Antibody swaps against a helical face of a DUF465 protein

The surface in question was a pair of helical stretches and their connecting loop, mixing aliphatic, polar and charged side chains, on a DUF465 domain-containing protein from the Terrabacteria group. The binder was an antibody Fv. All structures and binding effects here were computed, and none was measured.

Target sequence: MAKRLISLRELDGIEGLIEHHLKLQERIEALEAEAAQFDVPAQDALELSYKANRLKNDLAATLEHLLARVGR

Starting heavy and light chains: VH: EVQLVESGGGVVQPGRSLRLSCAASGFTFDFIPMHWVRQAPGKGLEWVAVIINNGGKKYYADSVKGRFTISRDNSKSTLYLQMNNLRAEDTAVYYCARDPEDPDPSSSSNPFLLDYWGQGTLVTVSS VL: QSVLTQPPSVSAAPGQKVTISCSGSSSNIGSYTVSWYQQLPGTAPKLLIYDNNKRPSGIPDRFSGSKSGTSATLGITGLQTGDEADYYCGTTDKSLNAYVFGGGTKLTVL

Here is the predicted structure of the unmutated complex.
């Protein structure tokens, strides 16, 4: 298997994607913790779920970009 | 294409239990809130329950609280309704429906939205 | 006994217009957007209108919706015999912490 070299510019982009990925994970966890509280009204749980779902889609896209950069 | 297929309906005696299933396909099930709605023969629609995938939050109509449990298995893309201590007034066609996010993000009051429904399964509670 | 009140039935001739009302309160229609569902005879309901006045893909523009205060209205123009169905309004009720439907309206096309 041939060794793949990563440019300094690609490395900076990978670090940015990792940081973005971690920030998304933190936000998703915070939203899910808020939604899990005992007395959350149904409407609030729905809205938190939609926010978390948008972030999960962004997380999947970020992971796809990371895999494309490192697994090529 | 989106598909929702309910199953598990039948004839049961009062006080017994029944479990309904709703098999989903054609969309990403894991993130979508899911509902049960019922319709007694010749009557209107009655909302029964919702499960919100975020944290596993569940909400019920007063008429079924304490007797019915909504659940899901995301690995099987399947929604469930466990119905305990069934009564004659629970006789109905039971539909599952999905609740995707409102496609207009500018909406400031964003209620539950039942955009796609299954064909239903009949539950008859009779002695 | 329905939280949302609809007329039990309405009728009009083919090609004409009909409106279906849905009356609620500040805990539901006054606070949240309204959806409308169509149930053709012997079939499951389907989403007809969401967000008070928006149509899903595939719903013709002769179906319309509006909301004012604690009431909502479904309008249908150019009536066809295929429009004979039961129509339900639906929304969230914050006092009940639940989704609620109107009692339904049977539309007859003469």
């Amino acid at each position: 298997m041939a060794k793949r070299l990563i440019s300094l510019r690609e490395l900076d982009g990978i670090e940015g994607l990792i940081e973005h990925h971690l920030k998304l994970q933190e936000r998703i966890e915070a939203l899910e913790a808020e939604a899990a509280q005992f007395d959350v009204p149904a409407q609030d749980a729905l809205e938190l779920s939609y926010k978390a779902n948008r972030l999960k889609n962004d997380l999947a896209a970020t992971l796809e970009h990371l895999l494309a950069r490192v697994g090529r | 294409e989106v598909q929702l297929v309910e199953s598990g309906g039948g004839v049961v005696q009062p006080g017994r239990s029944l479990r309904l299933s709703c098999a989903a396909s054609g969309f990403t099930f894991d993130f979508i809130p899911m509902h049960w709605v019922r319709q007694a023969p010749g009557k209107g629609l009655e909302w029964v329950a919702v499960i919100i995938n975020n944290g596993g939050k569940k909400y019920y109509a007063d008429s079924v609280k304490g007797r019915f449990t909504i659940s899901r298995d995301n690995s099987k893309s399947t929604l469930y309704l466990q119905m305990n201590n069934l009564r004659a007034e629970d006789t109905a066609v039971y539909y599952c429906a999905r609740d995707p996010e409102d496609p207009d993000p500018s909406s400031s009051s964003n209620p539950f939205l039942l955009d796609y429904w299954g064909q239903g399964t009949l539950v008859t509670v009779s002695s | 006994q329905s939280v949302l009140t609809q007329p039990p039935s309405v009728s009009a001739a083919p090609g004409q217009k009909v409106t279906i009302s849905c009356s609620g309160s500040s805990s539901n229609i006054g606070s949240y957007t309204v959806s409308w569902y169509q149930q053709l005879p012997g079939t499951a309901p389907k989403l007809l209108i969401y967000d008070n006045n928006k149509r899903p893909s595939g719903i013709p523009d002769r179906f319309s919706g509006s909301k004012s205060g604690t009431s909502a209205t479904l309008g249908i123009t150019g009536l066809q015999t295929g429009d004979e169905a039961d129509y339900y309004c639906g929304t969230t009720d914050k006092s009940l912490n639940a989704y609620v439907f109107g009692g339904g309206t049977k539309l007859t096309v003469l």

Numbering runs sequentially along each chain, not by an antibody scheme. A script made the swaps, each time on the best design so far, the incumbent.

1. Heavy Gly55 to Ala, Asp99 to Leu and Asn110 to Glu modified the binder, and its predicted affinity held about steady. Neither this design nor the starting one could be placed reliably on the target, so there were no contacts to interpret. The starting design remained the incumbent.

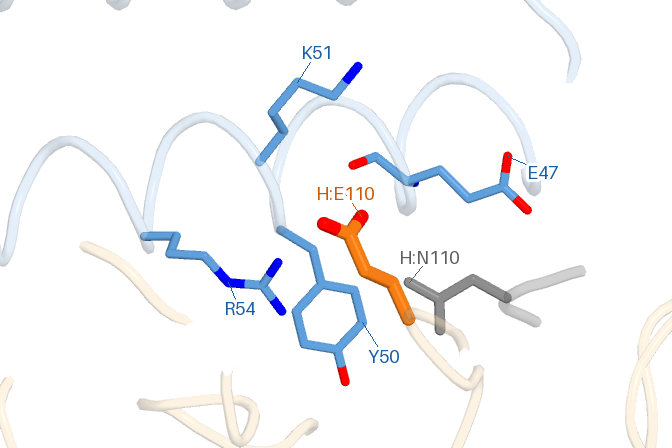
Heavy Asn110 to Glu, with the old binder laid onto the new pose, showing the old side chain in gray, the new in orange and target Glu47, Tyr50, Lys51 and Arg54 in blue. These views use one predicted model apiece and draw its polar contacts as dashes; only those that persist from model to model count as bonds in the text.

2. In the model, heavy Phe31 to Met, Asn54 to Ile and Asn110 to Glu rendered the binder far stickier, making it the incumbent. A credible pose emerged. In CDR-H2, heavy Ile54 lay against target Glu32, Ala35, Leu48, Ser49 and Ala52, a largely nonpolar patch that plausibly suited it better than an amide. In CDR-H1, heavy Met31 leaned on target Asn53 and Lys56, with a backbone hydrogen bond to the former. Heavy Glu110 only grazed the surface. No swap could be credited alone.

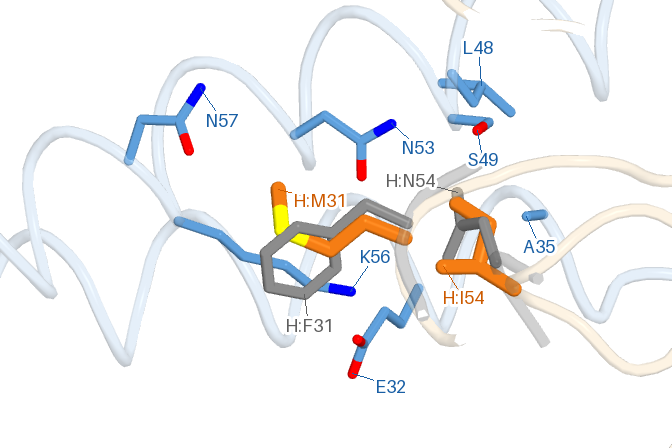
Heavy Asn54 to Ile and Phe31 to Met, with target Glu32, Ala35, Leu48, Ser49, Asn53 and Lys56.

3. According to the prediction, heavy Asp99 to Leu and Pro111 to Gln, both in CDR-H3, made the binder better at holding the target, and both were carried forward. Heavy Asp99 had hydrogen-bonded to target Tyr50; leucine packed against both Tyr50 and Leu46, perhaps sparing the cost of burying a charge. Heavy Gln111 stayed peripheral, while the salt bridge to target Arg54 passed from heavy Glu101 to heavy Glu110.

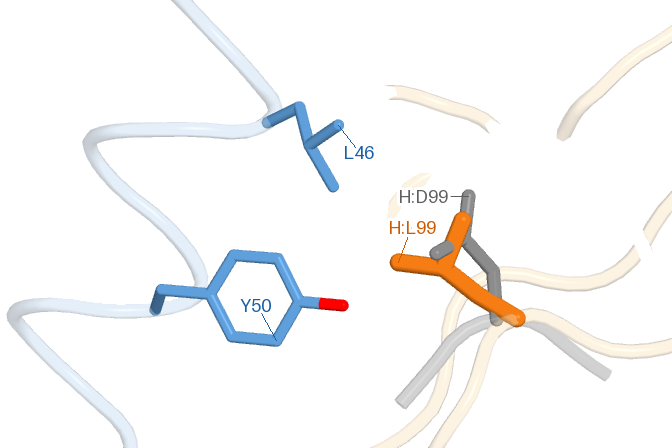
Heavy Asp99 to Leu, with target Leu46 and Tyr50.

4. Heavy Gly55 to Asn, heavy Pro100 to Leu and light Tyr32 to Ala appeared to impair predicted binding severely. In the incumbent, heavy Gly55 and Pro100 made backbone hydrogen bonds to target Glu32 and Tyr50 respectively, and light Tyr32 rested on target Gln43. The variant had no dependable pose, leaving the cause unresolved.

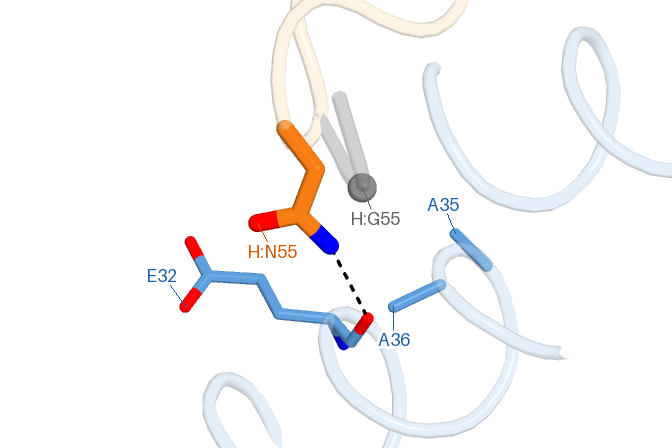
Heavy Gly55 to Asn, with target Glu32, Ala35 and Ala36.

5. With heavy Gly55 to Arg, Leu99 to Thr and Phe112 to Ile, computed affinity fell sharply. Threonine kept the leucine's partners. In CDR-H3, heavy Phe112 had spanned target Ala42 and Leu46; isoleucine lost Ala42, though it gained a backbone hydrogen bond to target Gln43. Arginine traded the backbone bond to target Glu32 for packing there and on Ala36, and nearby heavy Lys57 lost contacts, possibly through crowding.

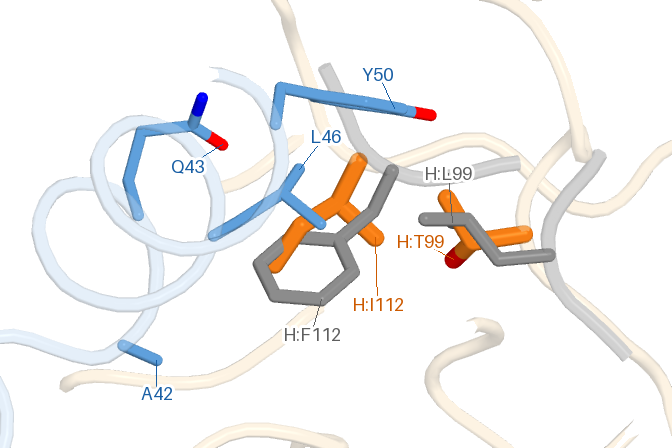
Heavy Phe112 to Ile and Leu99 to Thr, with target Ala42, Gln43, Leu46 and Tyr50.

6. Heavy Tyr59 to Ser, heavy Phe112 to His and light Asn97 to His rendered the modelled binder far less sticky, with no trustworthy pose. All the original residues had converged on target Ala42, light Asn97 by a hydrogen bond to its backbone. Replacing the aromatic side chains with smaller, more polar ones may have uncovered this nonpolar spot.

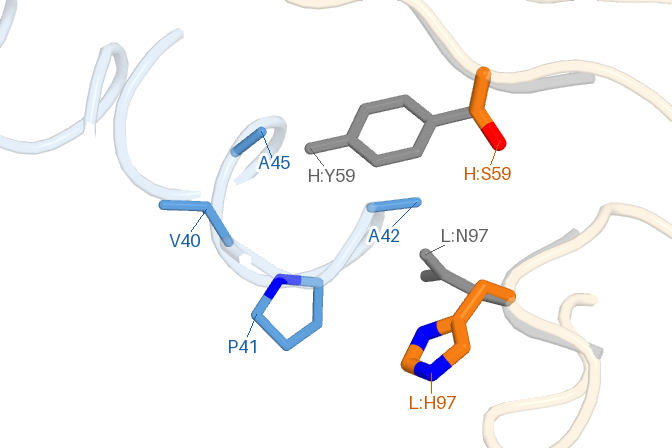
Heavy Tyr59 to Ser and light Asn97 to His, laid onto the earlier design's pose, with target Val40, Pro41, Ala42 and Ala45.

7. By prediction, heavy Tyr59 to Phe, heavy Leu99 to Ala and light Tyr32 to Met left the binder's hold about the same, and the incumbent stayed. Phenylalanine lost the hydrogen bond to the target Val40 backbone but still covered Pro41 and Ala42, and methionine still met target Gln43. Alanine hardly reached target Tyr50, suggesting that leucine's bulk at heavy 99 was not essential.

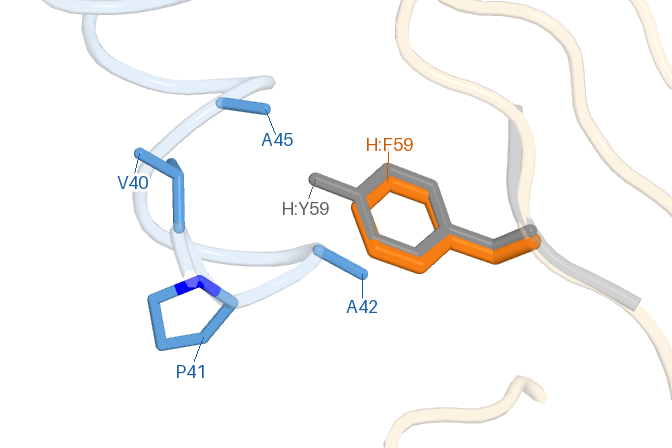
Heavy Tyr59 to Phe, with target Val40, Pro41, Ala42 and Ala45.

8. Heavy Phe112 to Leu and light Tyr32 to Ser appeared to weaken modelled binding greatly. Leucine left target Ala42 and only brushed Leu46, while serine replaced packing against target Gln43 with a hydrogen bond. That polar link apparently could not repay the lost packing.

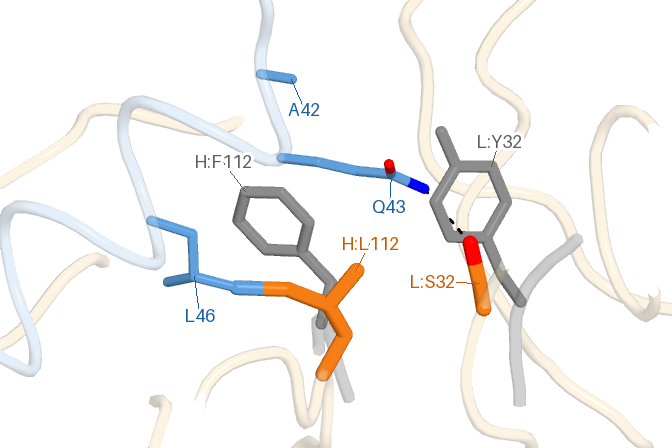
Heavy Phe112 to Leu and light Tyr32 to Ser, with target Ala42, Gln43 and Leu46.

9. Through heavy Ile54 to Thr, Gly55 to Tyr and Lys57 to Arg, CDR-H2 was altered, and predicted affinity dropped steeply. The smaller, polar threonine abandoned the patch around target Leu48. Tyrosine lay against target Glu32 and Ala35 without the glycine's backbone bond. Arginine added hydrogen bonds to the target backbone at Ala35 and Ala36, seemingly too little compensation.

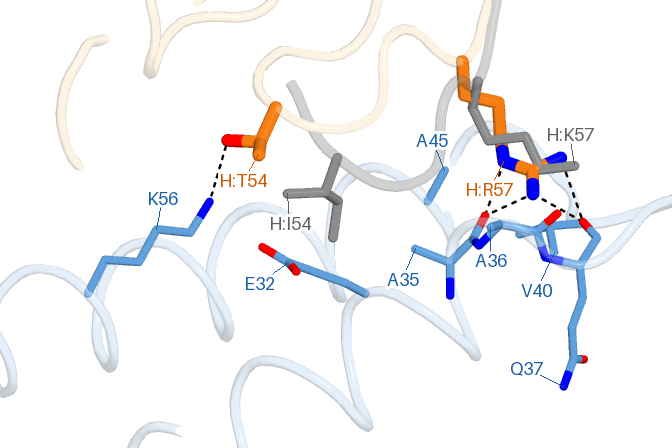
Heavy Lys57 to Arg and Ile54 to Thr, with target Glu32, Ala35, Ala36, Gln37 and Val40.

10. In the calculation, heavy Tyr59 to Trp and Phe112 to Glu rendered the binder much less sticky. No reliable pose remained. A carboxylate would be expected to sit poorly on target Ala42 and Leu46, but the larger ring could also have been responsible.

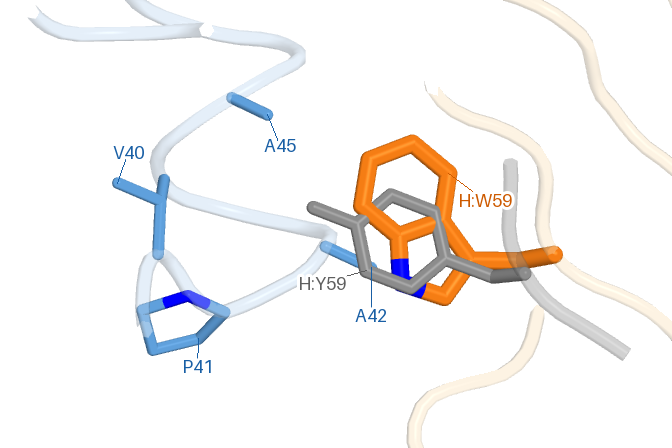
Heavy Tyr59 to Trp, with target Val40, Pro41, Ala42 and Ala45.

11. According to the prediction, heavy Tyr59 to Trp, Leu99 to Phe and Glu110 to Ser made the binder far worse at holding the target. The pose was again uncertain. Serine could not preserve the salt bridge to target Arg54, and either enlarged side chain might have crowded the interface.

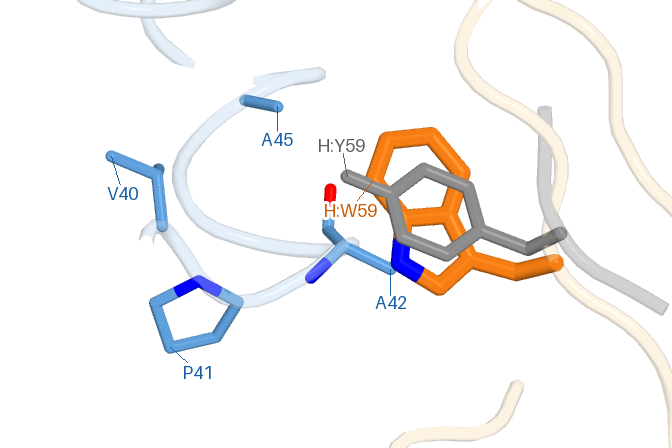
Heavy Tyr59 to Trp, beside target Val40, Pro41, Ala42 and Ala45.

12. Heavy Ser109 to Gly, heavy Phe112 to Asn and light Tyr32 to Phe appeared to impair computed binding. Light Phe32 retained the contact with target Gln43, and heavy Gly109 merely skimmed the surface. Heavy Asn112 made no lasting contact, so losing the ring over target Ala42 and Leu46 seemed the likeliest cause.

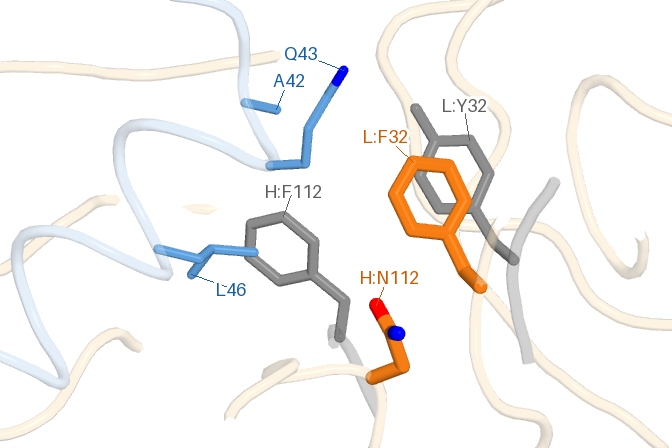
Heavy Phe112 to Asn and light Tyr32 to Phe, with target Ala42, Gln43 and Leu46.

13. Heavy Ile54 to Leu, Gly55 to Pro and Tyr59 to Phe modified the binder, and its expected affinity fell. Leucine kept target Leu48 and Ser49 but lost Glu32, Ala35 and Ala52. Proline, which lacks a backbone NH, gave up the bond to target Glu32. Phenylalanine preserved the tyrosine's packing, pointing suspicion at the other swaps.

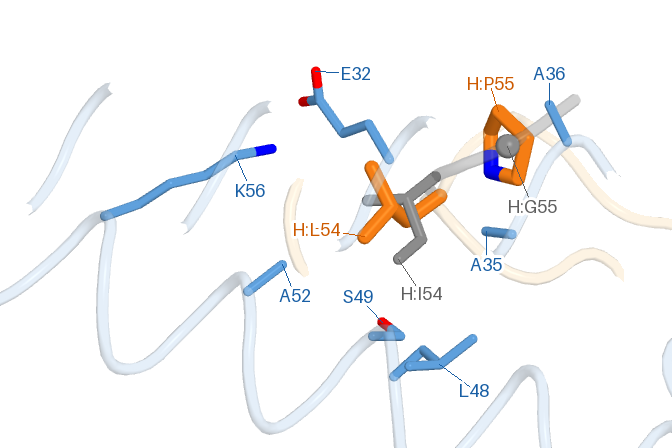
Heavy Ile54 to Leu and Gly55 to Pro, with target Glu32, Ala35, Leu48, Ser49 and Ala52.

14. In the model, heavy Tyr59 to Phe and Glu101 to Met left the binder about as sticky as before, and neither was kept. The ring still covered target Pro41, Ala42 and Ala45, again suggesting a dispensable hydroxyl. Heavy 101 stayed at the fringe, near target Tyr50.

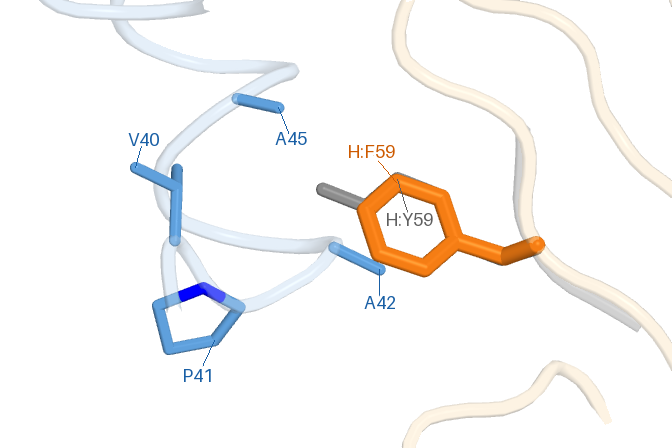
Heavy Tyr59 to Phe, beside target Val40, Pro41, Ala42 and Ala45.

15. Heavy Tyr59 to Trp, Ser109 to Lys and Gln111 to His were predicted to make the binder's hold far worse. Heavy Ser109 and Gln111 had offered little contact. Like the earlier designs carrying heavy Trp59, this one lacked a convincing pose, suggesting that indole was too large beside the target loop, although that swap was never isolated.

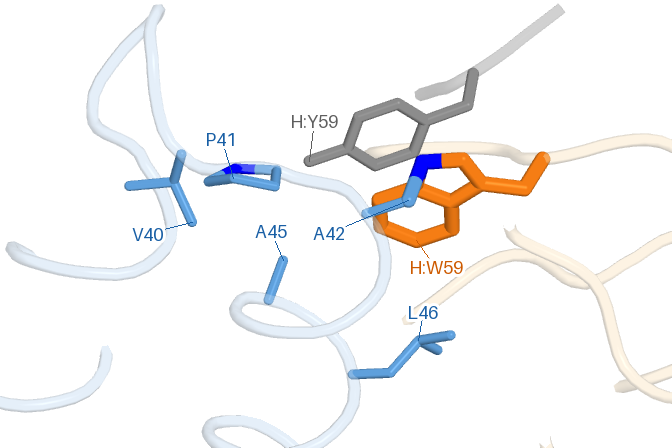
Heavy Tyr59 to Trp, with target Val40, Pro41, Ala42, Ala45 and Leu46.

16. Heavy Asn53 to Tyr and Tyr59 to Phe appeared to damage predicted binding badly. Heavy Asn53 had hydrogen-bonded to target Ser49 and target Asn53; the bulky tyrosine made neither bond, and its CDR-H2 neighbours lost contacts too. Since heavy Phe59 had been tolerated elsewhere, heavy Tyr53 was the probable culprit.

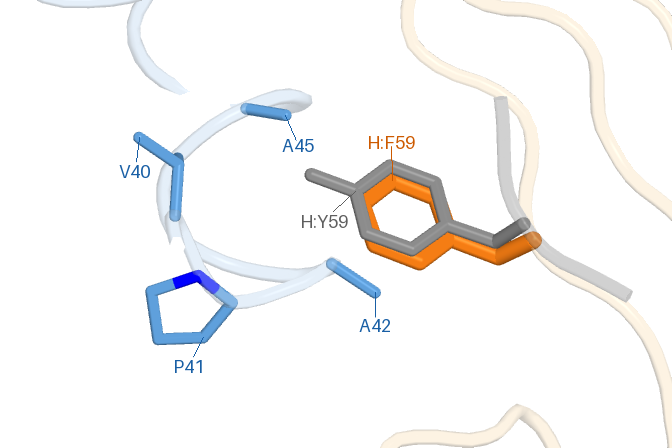
Heavy Tyr59 to Phe, near target Val40, Pro41, Ala42 and Ala45.

17. With heavy Ile32 to Val, Pro33 to Gly and Gly55 to Ala, predicted affinity rose, and this design became the incumbent. Alanine kept the backbone bond to target Glu32 and added packing against Ala35 and Ala36, a surface suited to a methyl group. Heavy Val32 and Gly33 made no persistent contact but may have let the loops settle: heavy Ile52 reached target Leu46, and heavy Ile54 exchanged target Ala52 for Leu31. Heavy Asn53 lost its bond to target Ser49. The swaps' contributions could not be separated.

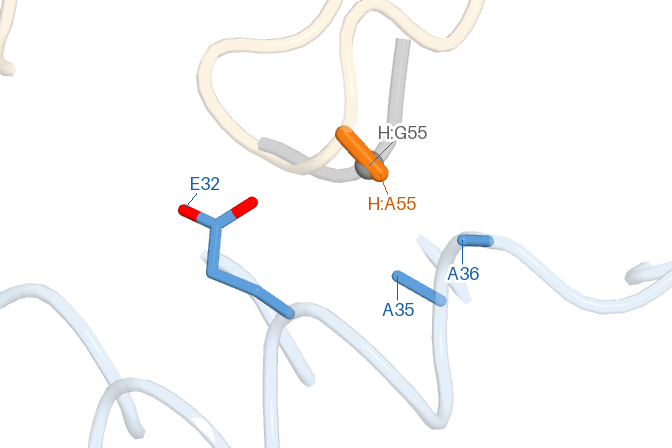
Heavy Gly55 to Ala, with target Glu32, Ala35 and Ala36.

18. Heavy Leu99 to Ile, heavy Phe112 to Tyr and light Tyr32 to Arg rendered the modelled binder less sticky. Each position kept its packing, while tyrosine added a hydrogen bond to the target Ala42 backbone and arginine one to target Gln43. These local contacts did not explain the decline. Elsewhere, heavy Glu110 lost its salt bridge and heavy Ile52 left target Leu46, which may have mattered.

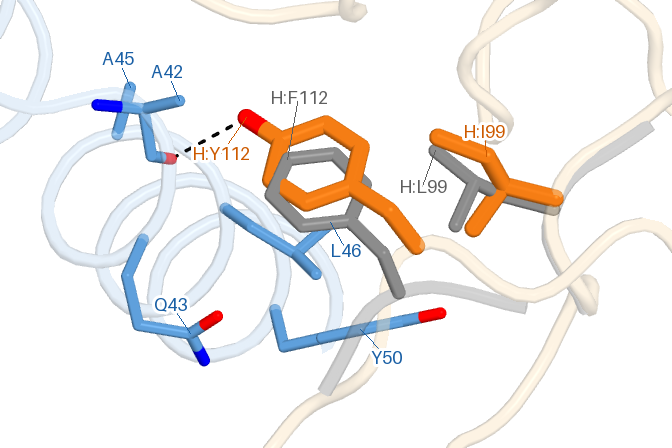
Heavy Phe112 to Tyr and Leu99 to Ile, with target Ala42, Gln43, Ala45, Leu46 and Tyr50.

Design 17 was the best overall, predicted to bind far better than the start. It carried heavy Met31, Val32, Gly33, Ile54, Ala55, Leu99, Glu110 and Gln111, with the light chain unchanged.

Final sequences: VH: EVQLVESGGGVVQPGRSLRLSCAASGFTFDMVGMHWVRQAPGKGLEWVAVIINIAGKKYYADSVKGRFTISRDNSKSTLYLQMNNLRAEDTAVYYCARLPEDPDPSSSSEQFLLDYWGQGTLVTVSS VL: QSVLTQPPSVSAAPGQKVTISCSGSSSNIGSYTVSWYQQLPGTAPKLLIYDNNKRPSGIPDRFSGSKSGTSATLGITGLQTGDEADYYCGTTDKSLNAYVFGGGTKLTVL

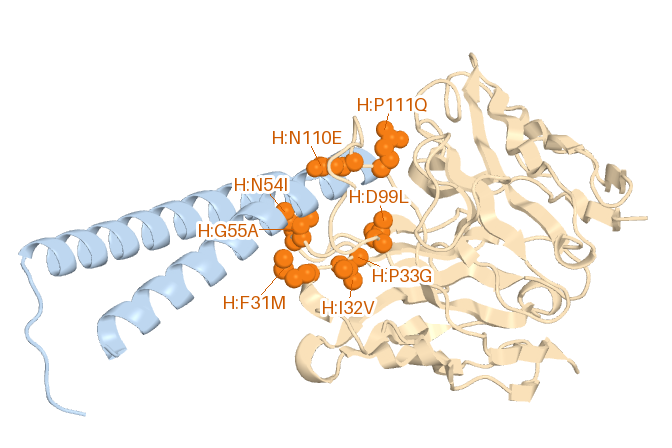
The final complex, with the target in pale blue, the binder in pale orange and side chains differing from the start as orange spheres.

Although swaps always came in groups, the predictions favored closely fitted nonpolar contacts: isoleucine at heavy 54 against target Ala35 and Leu48, a small residue such as alanine at heavy 55, tyrosine or phenylalanine at heavy 59 over target Pro41 and Ala42, and phenylalanine at heavy 112 across target Ala42 and Leu46. They also favored a modest aliphatic residue at heavy 99 and methionine at heavy 31. Around this core, the preferred design paired heavy Asn53 with target Asn53, heavy Pro100 with target Tyr50, heavy Glu110 with target Arg54, light Tyr32 with target Gln43 and light Asn97 with the target Ala42 backbone. The predictions disfavored designs with tryptophan or serine at heavy 59, bulk at heavy 53 or 55, any tested replacement of heavy Ile54 or Phe112, or hydrogen bonds gained at the expense of packing.